Q: The target is a GIY-YIG nuclease family protein from Xanthomonadales.

Target sequence: PWFLYLIECRNGAWYAGISPDVEARYQAHLAGKGARYTRANPPLRLLGSRPFPDRASASRAEWQIKRLPRERKLAFLLDGIAAAAAG

Starting nanobody, numbered sequentially along the chain: QVQLQESGGGLVQAGGSLRLSCAASGRTEGFDITAWFRQTPGKEREFVAAIIIEDSRLLYADSVKGRLTISRGNAKNTVSLQMNVLKPDDTAVYYCAAFNYRGSKLMSYWGQGTQVTVSS

A model of the two together, with the target as the first chain:
Amino acid sequence: PWFLYLIECRNGAWYAGISPDVEARYQAHLAGKGARYTRANPPLRLLGSRPFPDRASASRAEWQIKRLPRERKLAFLLDGIAAAAAG
Amino acid sequence: QVQLQESGGGLVQAGGSLRLSCAASGRTEGFDITAWFRQTPGKEREFVAAIIIEDSRLLYADSVKGRLTISRGNAKNTVSLQMNVLKPDDTAVYYCAAFNYRGSKLMSYWGQGTQVTVSS
Repeated sequence: PWFLYLIECRNGAWYAGISPDVEARYQAHLAGKGARYTRANPPLRLLGSRPFPDRASASRAEWQIKRLPRERKLAFLLDGIAAAAAG
Repeated sequence: QVQLQESGGGLVQAGGSLRLSCAASGRTEGFDITAWFRQTPGKEREFVAAIIIEDSRLLYADSVKGRLTISRGNAKNTVSLQMNVLKPDDTAVYYCAAFNYRGSKLMSYWGQGTQVTVSS
């Protein structure tokens, strides 16, 4: 599975990405090896992740979440976690 | 063992108000996020509102903004949803949810739900 994840950066911005291994990807961001944006604006915390069945669906979700205002980004993530947890 | 219990649901006429409450038991630590979701028959559960506890940031779905207000309750680990100007479309089972960060993931906890029915 692939995951959409959301990072809060020290500048207050929220960075979204996708990965099959969120823990490893987050550690890469912390080490300055993740992305240009998070190298310039270091991560403060990982807000969470939402699973998707494949990379294509995760990529579509990444595009969607990036277009949302900050306050709606977390709702988008939580809604997906709610769906997966409810089973 | 965390358990969430909703209360305050019921039948109300359109335009009316209800206040839902959610209490948690079996946990001494606070949650990182508390939220309300709702589900109508034949549809997927949808997000209603959330609080990010640490900094009290409030989030709302567009469909409820201005009518529903999430707030902390008076007791520890409680959350309320004030529902005003209710519409028949608000009819649903309302679920309380709470979330904690565990490493890179959010762990979720859910109540059993409380029915809200809005008649015309």

All structures and binding outcomes here are computed predictions, not measurements.

The first candidate puts arginine in place of the binder's Leu59 and histidine in place of Lys105. Leu59, in CDR2, rests against target Glu71 and Leu74, while Lys105, in CDR3, grazes target Ser49. How does it fare?

A: It underperforms the starting design in silico, and no reliable binding arrangement emerges. A charged arginine may suit the surface of target Leu74 poorly, though either mutation could be responsible.

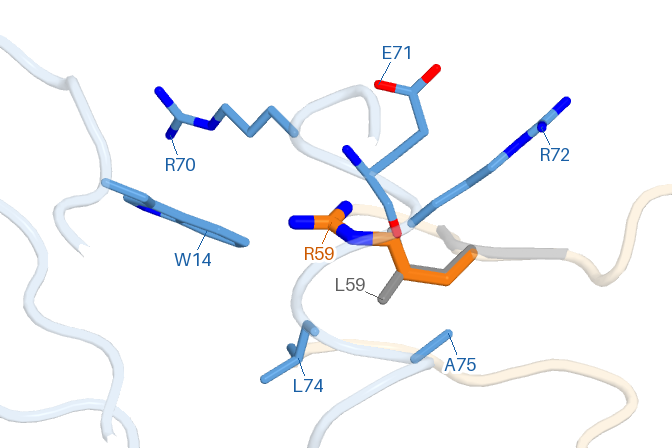
Arginine (orange) in place of Leu59 (gray), overlaid on the earlier pose, with target residues including Glu71 and Leu74 in blue. Here and below, any dashes link polar atoms that lie close in one sampled model; the text follows the consensus of the predictions, so the two can differ.

Q: What about threonine in place of Ile33 and histidine in place of Tyr101? Ile33, in CDR1, meets target Leu74 and Leu78, and Tyr101, in CDR3, meets target Leu47.

A: This underperforms in silico, with an uncertain placement. Both mutations set smaller, more polar side chains against leucines, which probably costs hydrophobic contact.

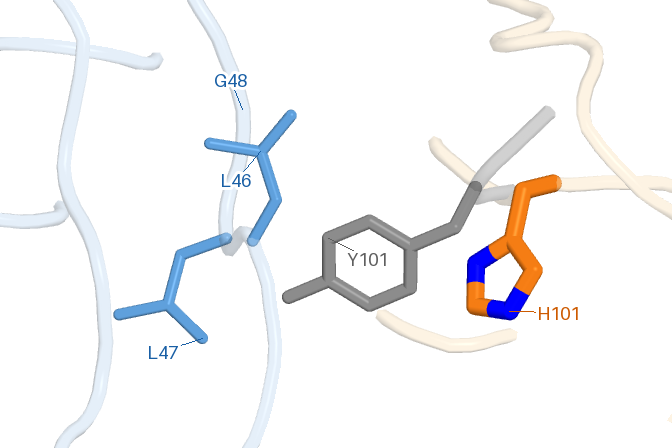
Histidine in place of Tyr101, overlaid on the earlier pose near target Leu46, Leu47 and Gly48.

Q: And arginine in place of Gly103 with glycine in place of Ser104? In CDR3, Gly103 brushes target Glu23 and Leu46, and Ser104 lies against target Val22 and Glu23.

A: The pair underperforms in silico. The complex is too uncertain to show why, or which mutation matters.

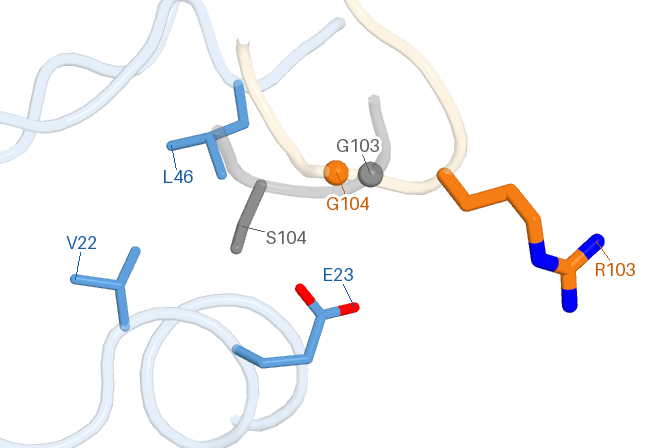
Arginine in place of Gly103 and glycine in place of Ser104, overlaid on the earlier pose near target Val22 and Glu23.

Q: Next comes glycine in place of Ala50 and methionine in place of Ser108. Ala50, in CDR2, skims target Leu78, and Ser108, in CDR3, skims target Ile81 and Ala85.

A: In silico it underperforms, without a dependable pose. Such slight original contacts offer little explanation.

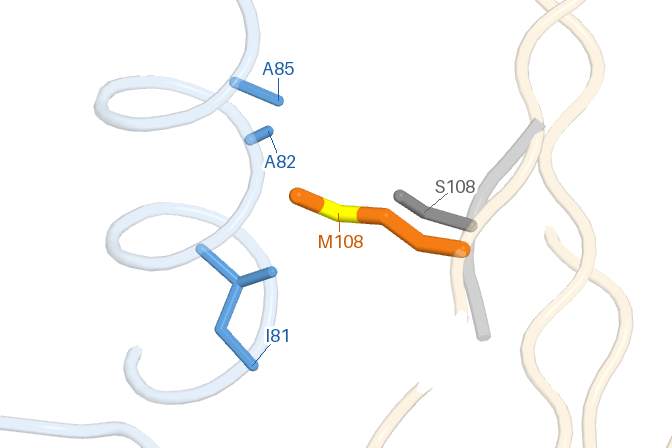
Methionine in place of Ser108, near target Ile81, Ala82 and Ala85.

Q: How about serine in place of Arg57 and leucine in place of Ser104? Arg57, in CDR2, forms a salt bridge with target Glu8 but sits near the like-charged target Arg70. Ser104 contacts target Val22 and Glu23.

A: This candidate underperforms in silico and has no trustworthy placement. Leucine may be too bulky at 104, or serine too small at 57.

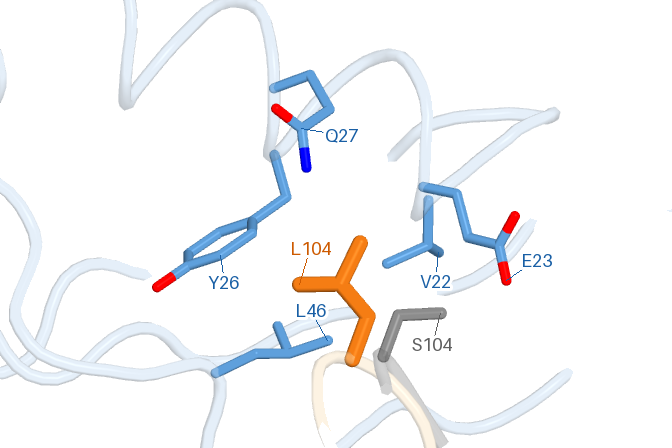
Leucine in place of Ser104, near target Val22, Glu23 and Tyr26.

Q: What does methionine in place of Phe99 do? That CDR3 ring lies against target Leu78 and Ile81.

A: It underperforms in silico, leaving the pose unresolved. A broad, rigid ring probably covers this hydrophobic helix face better than a flexible chain.

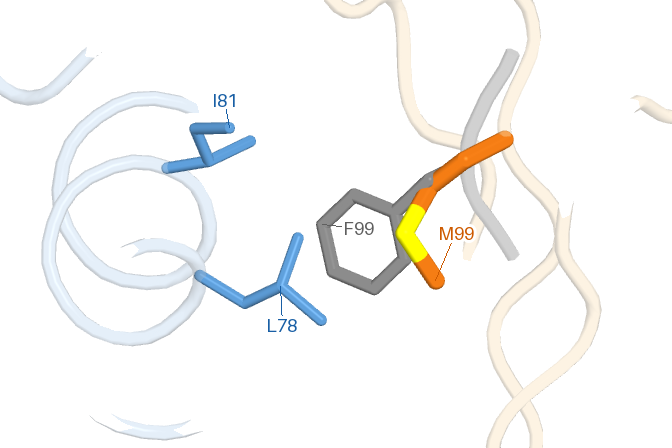
Methionine in place of Phe99, beside target Leu78 and Ile81.

Q: Consider tyrosine in place of Arg57, the partner of target Glu8, with aspartate in place of Ser104, the neighbor of target Val22 and Glu23.

A: The combination underperforms in silico, and its placement is doubtful. Aspartate might be repelled by target Glu23, although tyrosine could also contribute.

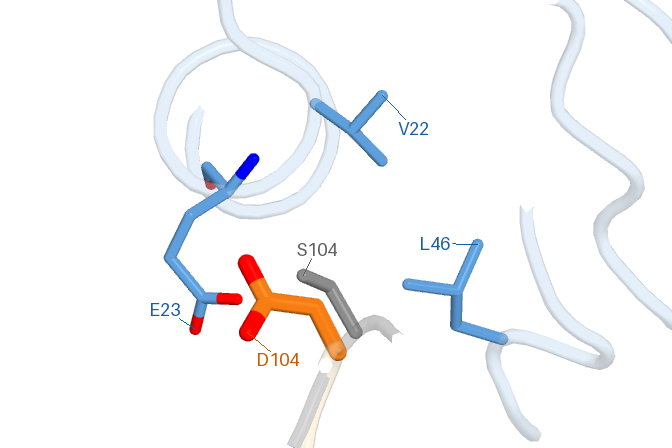
Aspartate in place of Ser104, overlaid on the earlier pose near target Val22 and Glu23.

Q: What about isoleucine in place of Tyr101 and methionine in place of Leu106? Tyr101 touches target Leu47, and Leu106, also in CDR3, touches target Gly48 and Ile81.

A: It outperforms the start in silico by a wide margin and becomes the reference. Ile101 spans target Leu46, Leu47 and Gly48, while Met106 keeps the old contacts and adds target Leu78. The binder's Leu59 also gains target Trp14. Together the mutations seem to fit the hydrophobic surface between strand and helix more closely.

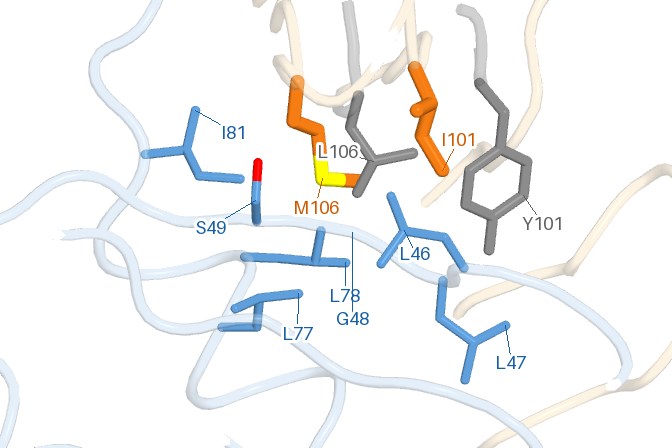
Isoleucine in place of Tyr101 and methionine in place of Leu106, with target Leu46, Leu47, Gly48, Leu78 and Ile81.

Q: On that reference, what does glycine in place of Ser104 do alone? The serine rests on target Val22 and Glu23, and its backbone hydrogen-bonds to target Ser49.

A: It outperforms the reference in silico and is carried forward. Gly104 keeps the bond to target Ser49 and adds a backbone hydrogen bond to target Glu23. Losing the side chain may let the loop settle closer. The earlier candidate with this glycine also carried Arg103 and lacked Ile101 and Met106, so context seems to matter.

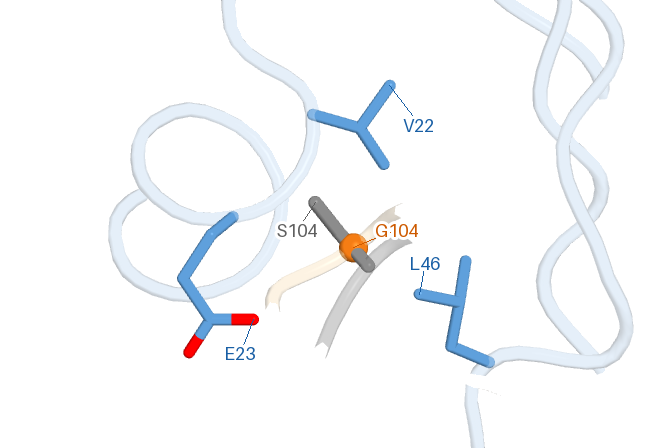
Glycine in place of Ser104, near target Val22, Glu23 and Leu46.

Q: And histidine in place of Gly103 with tryptophan in place of Ser108? Gly103 grazes target Glu23, and Ser108 grazes target Ile81 and Ala84.

A: That underperforms heavily in silico, with no credible pose. One or both rings may crowd the edge of the interface.

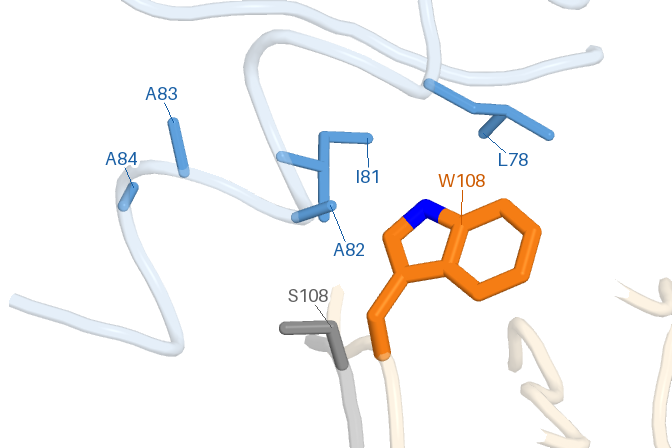
Tryptophan in place of Ser108, near target Ile81, Ala82 and Ala84.

Q: Now take tryptophan in place of Ile52 and glutamate in place of Ser108. Ile52, in CDR2, sits against target Trp14 and Leu74, while Ser108 lightly meets target Ile81 and Ala84.

A: In silico it underperforms by a large margin. Trp52 keeps both neighbors, but the pose shifts. Salt bridges form from Glu108 to target Arg50 and from the binder's Arg45 to target Asp79. Meanwhile, the binder's Phe37 loses target Leu78, and its Glu54 loses a salt bridge with target Arg45. The large ring or the new charge may pull the binder out of position.

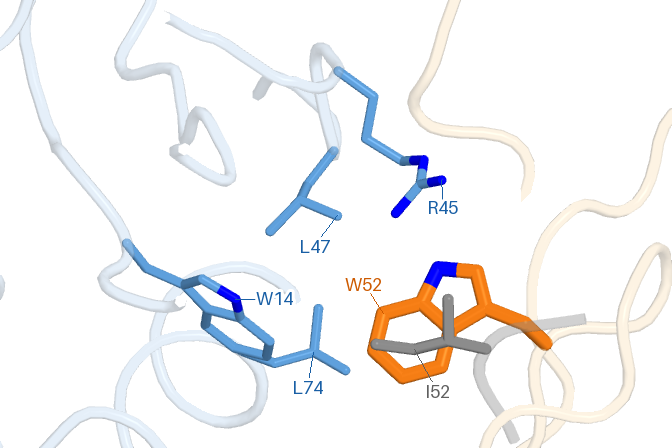
Tryptophan in place of Ile52, with target Trp14, Arg45 and Leu74.

Q: How about valine in place of Ile101 and tyrosine in place of Met106? Ile101 covers target Leu46 through Gly48. Met106 meets target Gly48, Leu78 and Ile81, with a backbone hydrogen bond to target Ser49.

A: This greatly underperforms in silico. Val101 retains only target Leu46. Tyr106 keeps the packing and leans on target Ser49 without the hydrogen bond, and the binder's Ile52 loses target Trp14 and Leu74. Valine may be too short, and tyrosine may wedge the surfaces apart.

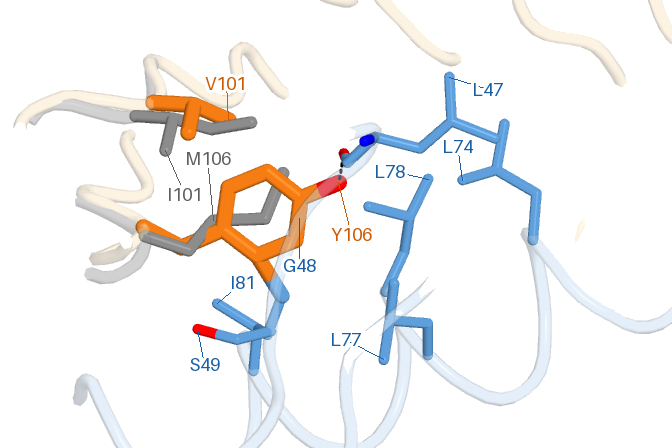
Valine in place of Ile101 and tyrosine in place of Met106, with target Leu47, Gly48, Ser49, Leu78 and Ile81.

Q: What follows from arginine in place of Lys105 and aspartate in place of Ser108? Lys105 brushes target Phe3 and Ser49, and Ser108 brushes target Ile81 and Ala84.

A: The candidate outperforms in silico and becomes the reference. Arg105 now lies against target Phe3, and Asp108 against target Ile81. Arginine's flat end suits an aromatic ring, and aspartate may be short enough to fit beside the helix, but their contributions cannot be separated.

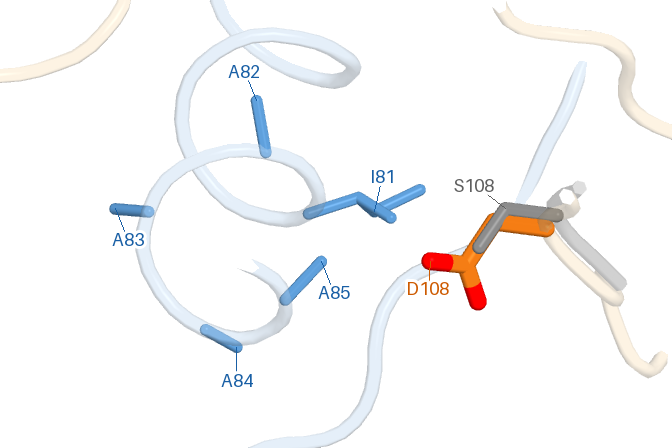
Aspartate in place of Ser108, beside target Ile81, Ala84 and Ala85.

Q: What about arginine in place of Gly103 alone, where glycine just reaches target Glu23?

A: It matches the reference in silico and is not kept. Arginine also only skims target Glu23 and forms no salt bridge, so it may point mostly into solvent.

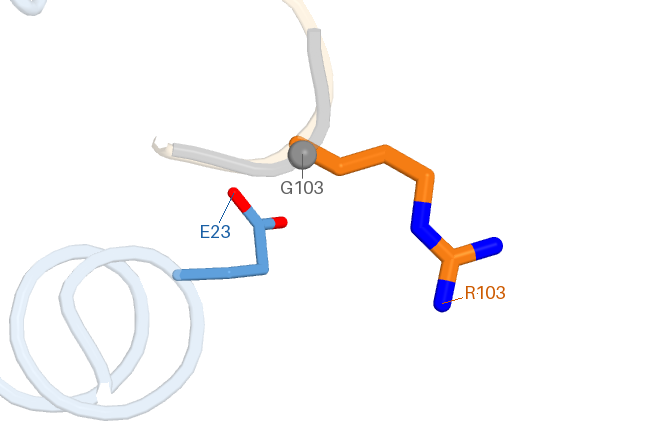
Arginine in place of Gly103, near target Glu23.

Q: And arginine in place of Gly103, by target Glu23, with threonine in place of Met107, a CDR3 residue without lasting target contact?

A: The two designs are about level in silico, so the reference stands. Neither new side chain gains a contact. The binder's Met106 loses its backbone hydrogen bond to target Ser49, apparently at little cost.

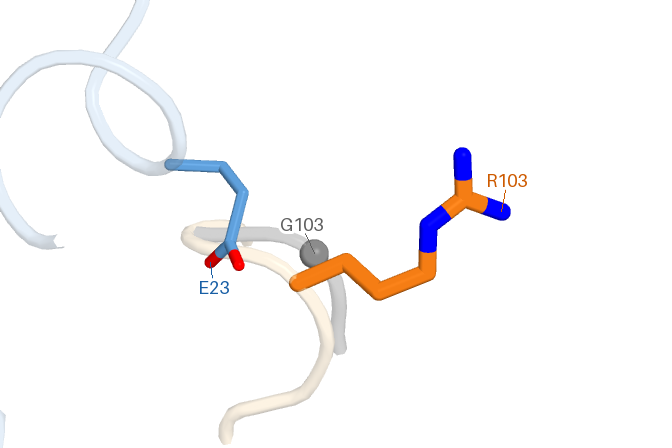
Arginine in place of Gly103 in this double mutant, near target Glu23.

Q: Next is histidine in place of Ile52 and aspartate in place of Gly104. Ile52 contacts target Trp14 and Leu74, and Gly104 makes backbone hydrogen bonds to target Glu23 and Ser49.

A: It underperforms sharply in silico, and no convincing pose remains. Histidine brings polarity to a hydrophobic patch, and aspartate brings negative charge beside target Glu23. Either could be costly.

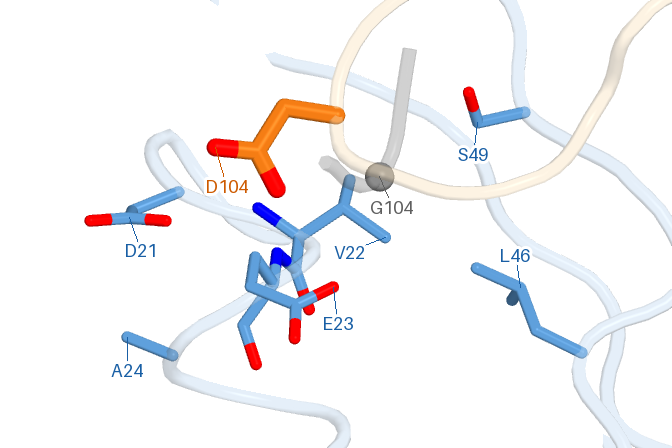
Aspartate in place of Gly104, overlaid on the earlier pose near target Val22, Glu23 and Ser49.

Q: What about methionine in place of Thr34 and leucine in place of Arg57? Thr34, in CDR1, has no persistent target contact. Arg57 pairs with target Glu8 and rests on target Trp14, close to the positive target Arg45 and Arg70.

A: This outperforms in silico and is the new reference. Leu57 keeps target Trp14 while shedding both the salt bridge and the nearby like charges, plausibly a favorable trade. Met34 makes no lasting contact, though an indirect effect is possible.

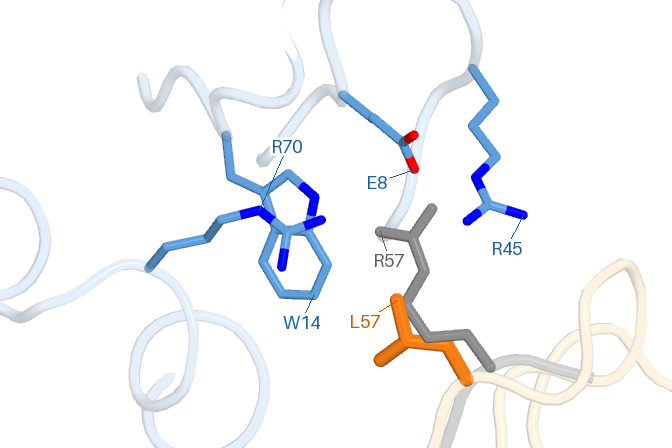
Leucine in place of Arg57, with target Glu8, Trp14, Arg45 and Arg70.

Q: And leucine in place of Ile101 with asparagine in place of Gly103? Ile101 lies along target Leu46, Leu47 and Gly48, and Gly103 grazes target Glu23.

A: In silico, the pair underperforms. Leu101 misses target Leu47, Asn103 gains nothing, and the binder's Gly104 loses its hydrogen bond to target Glu23. Isoleucine's branching may suit this strand better, though asparagine could also disturb the loop.

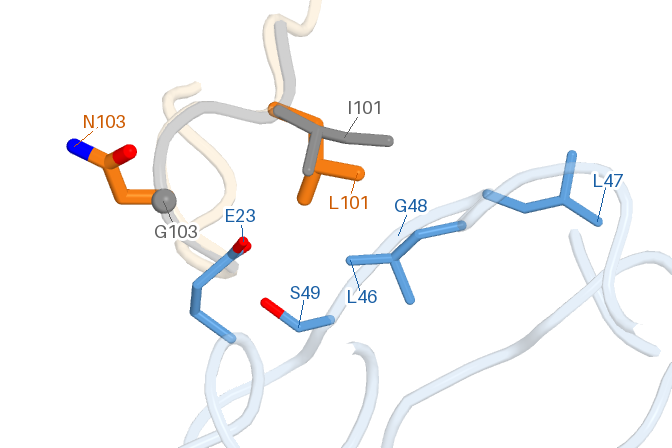
Leucine in place of Ile101 and asparagine in place of Gly103, with target Glu23, Leu46, Leu47 and Gly48.

Q: How about lysine in place of Leu57 and glutamate in place of Arg105? They rest on target Trp14 and Phe3, respectively.

A: It underperforms in silico. Lys57 leaves target Trp14 and sits near target Arg45 and Arg70, while Glu105 only brushes target Phe3 and Ser49. Other contacts rearrange: the binder's Ile52 loses target Trp14 and its Phe47 loses a backbone hydrogen bond to target Asp79, which gains a salt bridge with the binder's Arg45. Repulsion and weaker aromatic contact probably outweigh the gains.

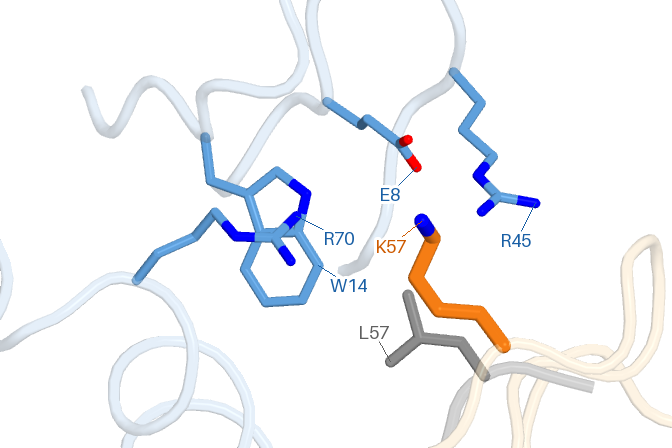
Lysine in place of Leu57, with target Glu8, Trp14, Arg45 and Arg70.

Q: Which design is best overall?

A: The reference carrying Met34, Leu57, Ile101, Gly104, Arg105, Met106 and Asp108. It far outperforms the start in silico, with a confidently predicted interface.

Its sequence is: QVQLQESGGGLVQAGGSLRLSCAASGRTEGFDIMAWFRQTPGKEREFVAAIIIEDSLLLYADSVKGRLTISRGNAKNTVSLQMNVLKPDDTAVYYCAAFNIRGGRMMDYWGQGTQVTVSS

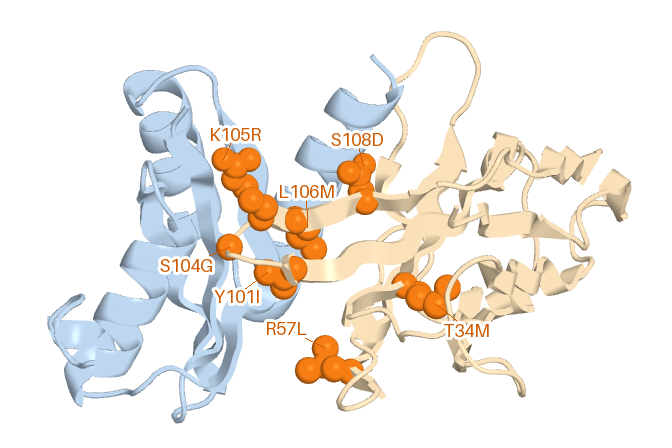
The whole final complex, with the target pale blue, the binder pale orange and side chains that differ from the start as orange spheres.

Q: What does this target want from a binder?

A: The predictions favor hydrophobic coverage of the target's helix around Leu74, Leu78, Ile81 and Ala82, supplied by the binder's Ile33, Phe37, Phe99, Met106 and Trp110. They favor isoleucine at 101 along target Leu46 to Gly48, and medium-sized aliphatic residues at 52, 57 and 59 around target Trp14.

Glycine at 104 allows backbone hydrogen bonds to target Glu23 and Ser49, while arginine at 105 meets target Phe3 and a short aspartate at 108 meets target Ile81. Salt bridges link the binder's Glu54 and Asp55 to target Arg45, and its Asp62 to target Arg72.

The predictions suggest avoiding methionine at 99 and, less certainly because these mutations came in pairs, positive charge at 57 or 59, rings at 52 or 106, bulky or acidic residues at 104, and long side chains at 108.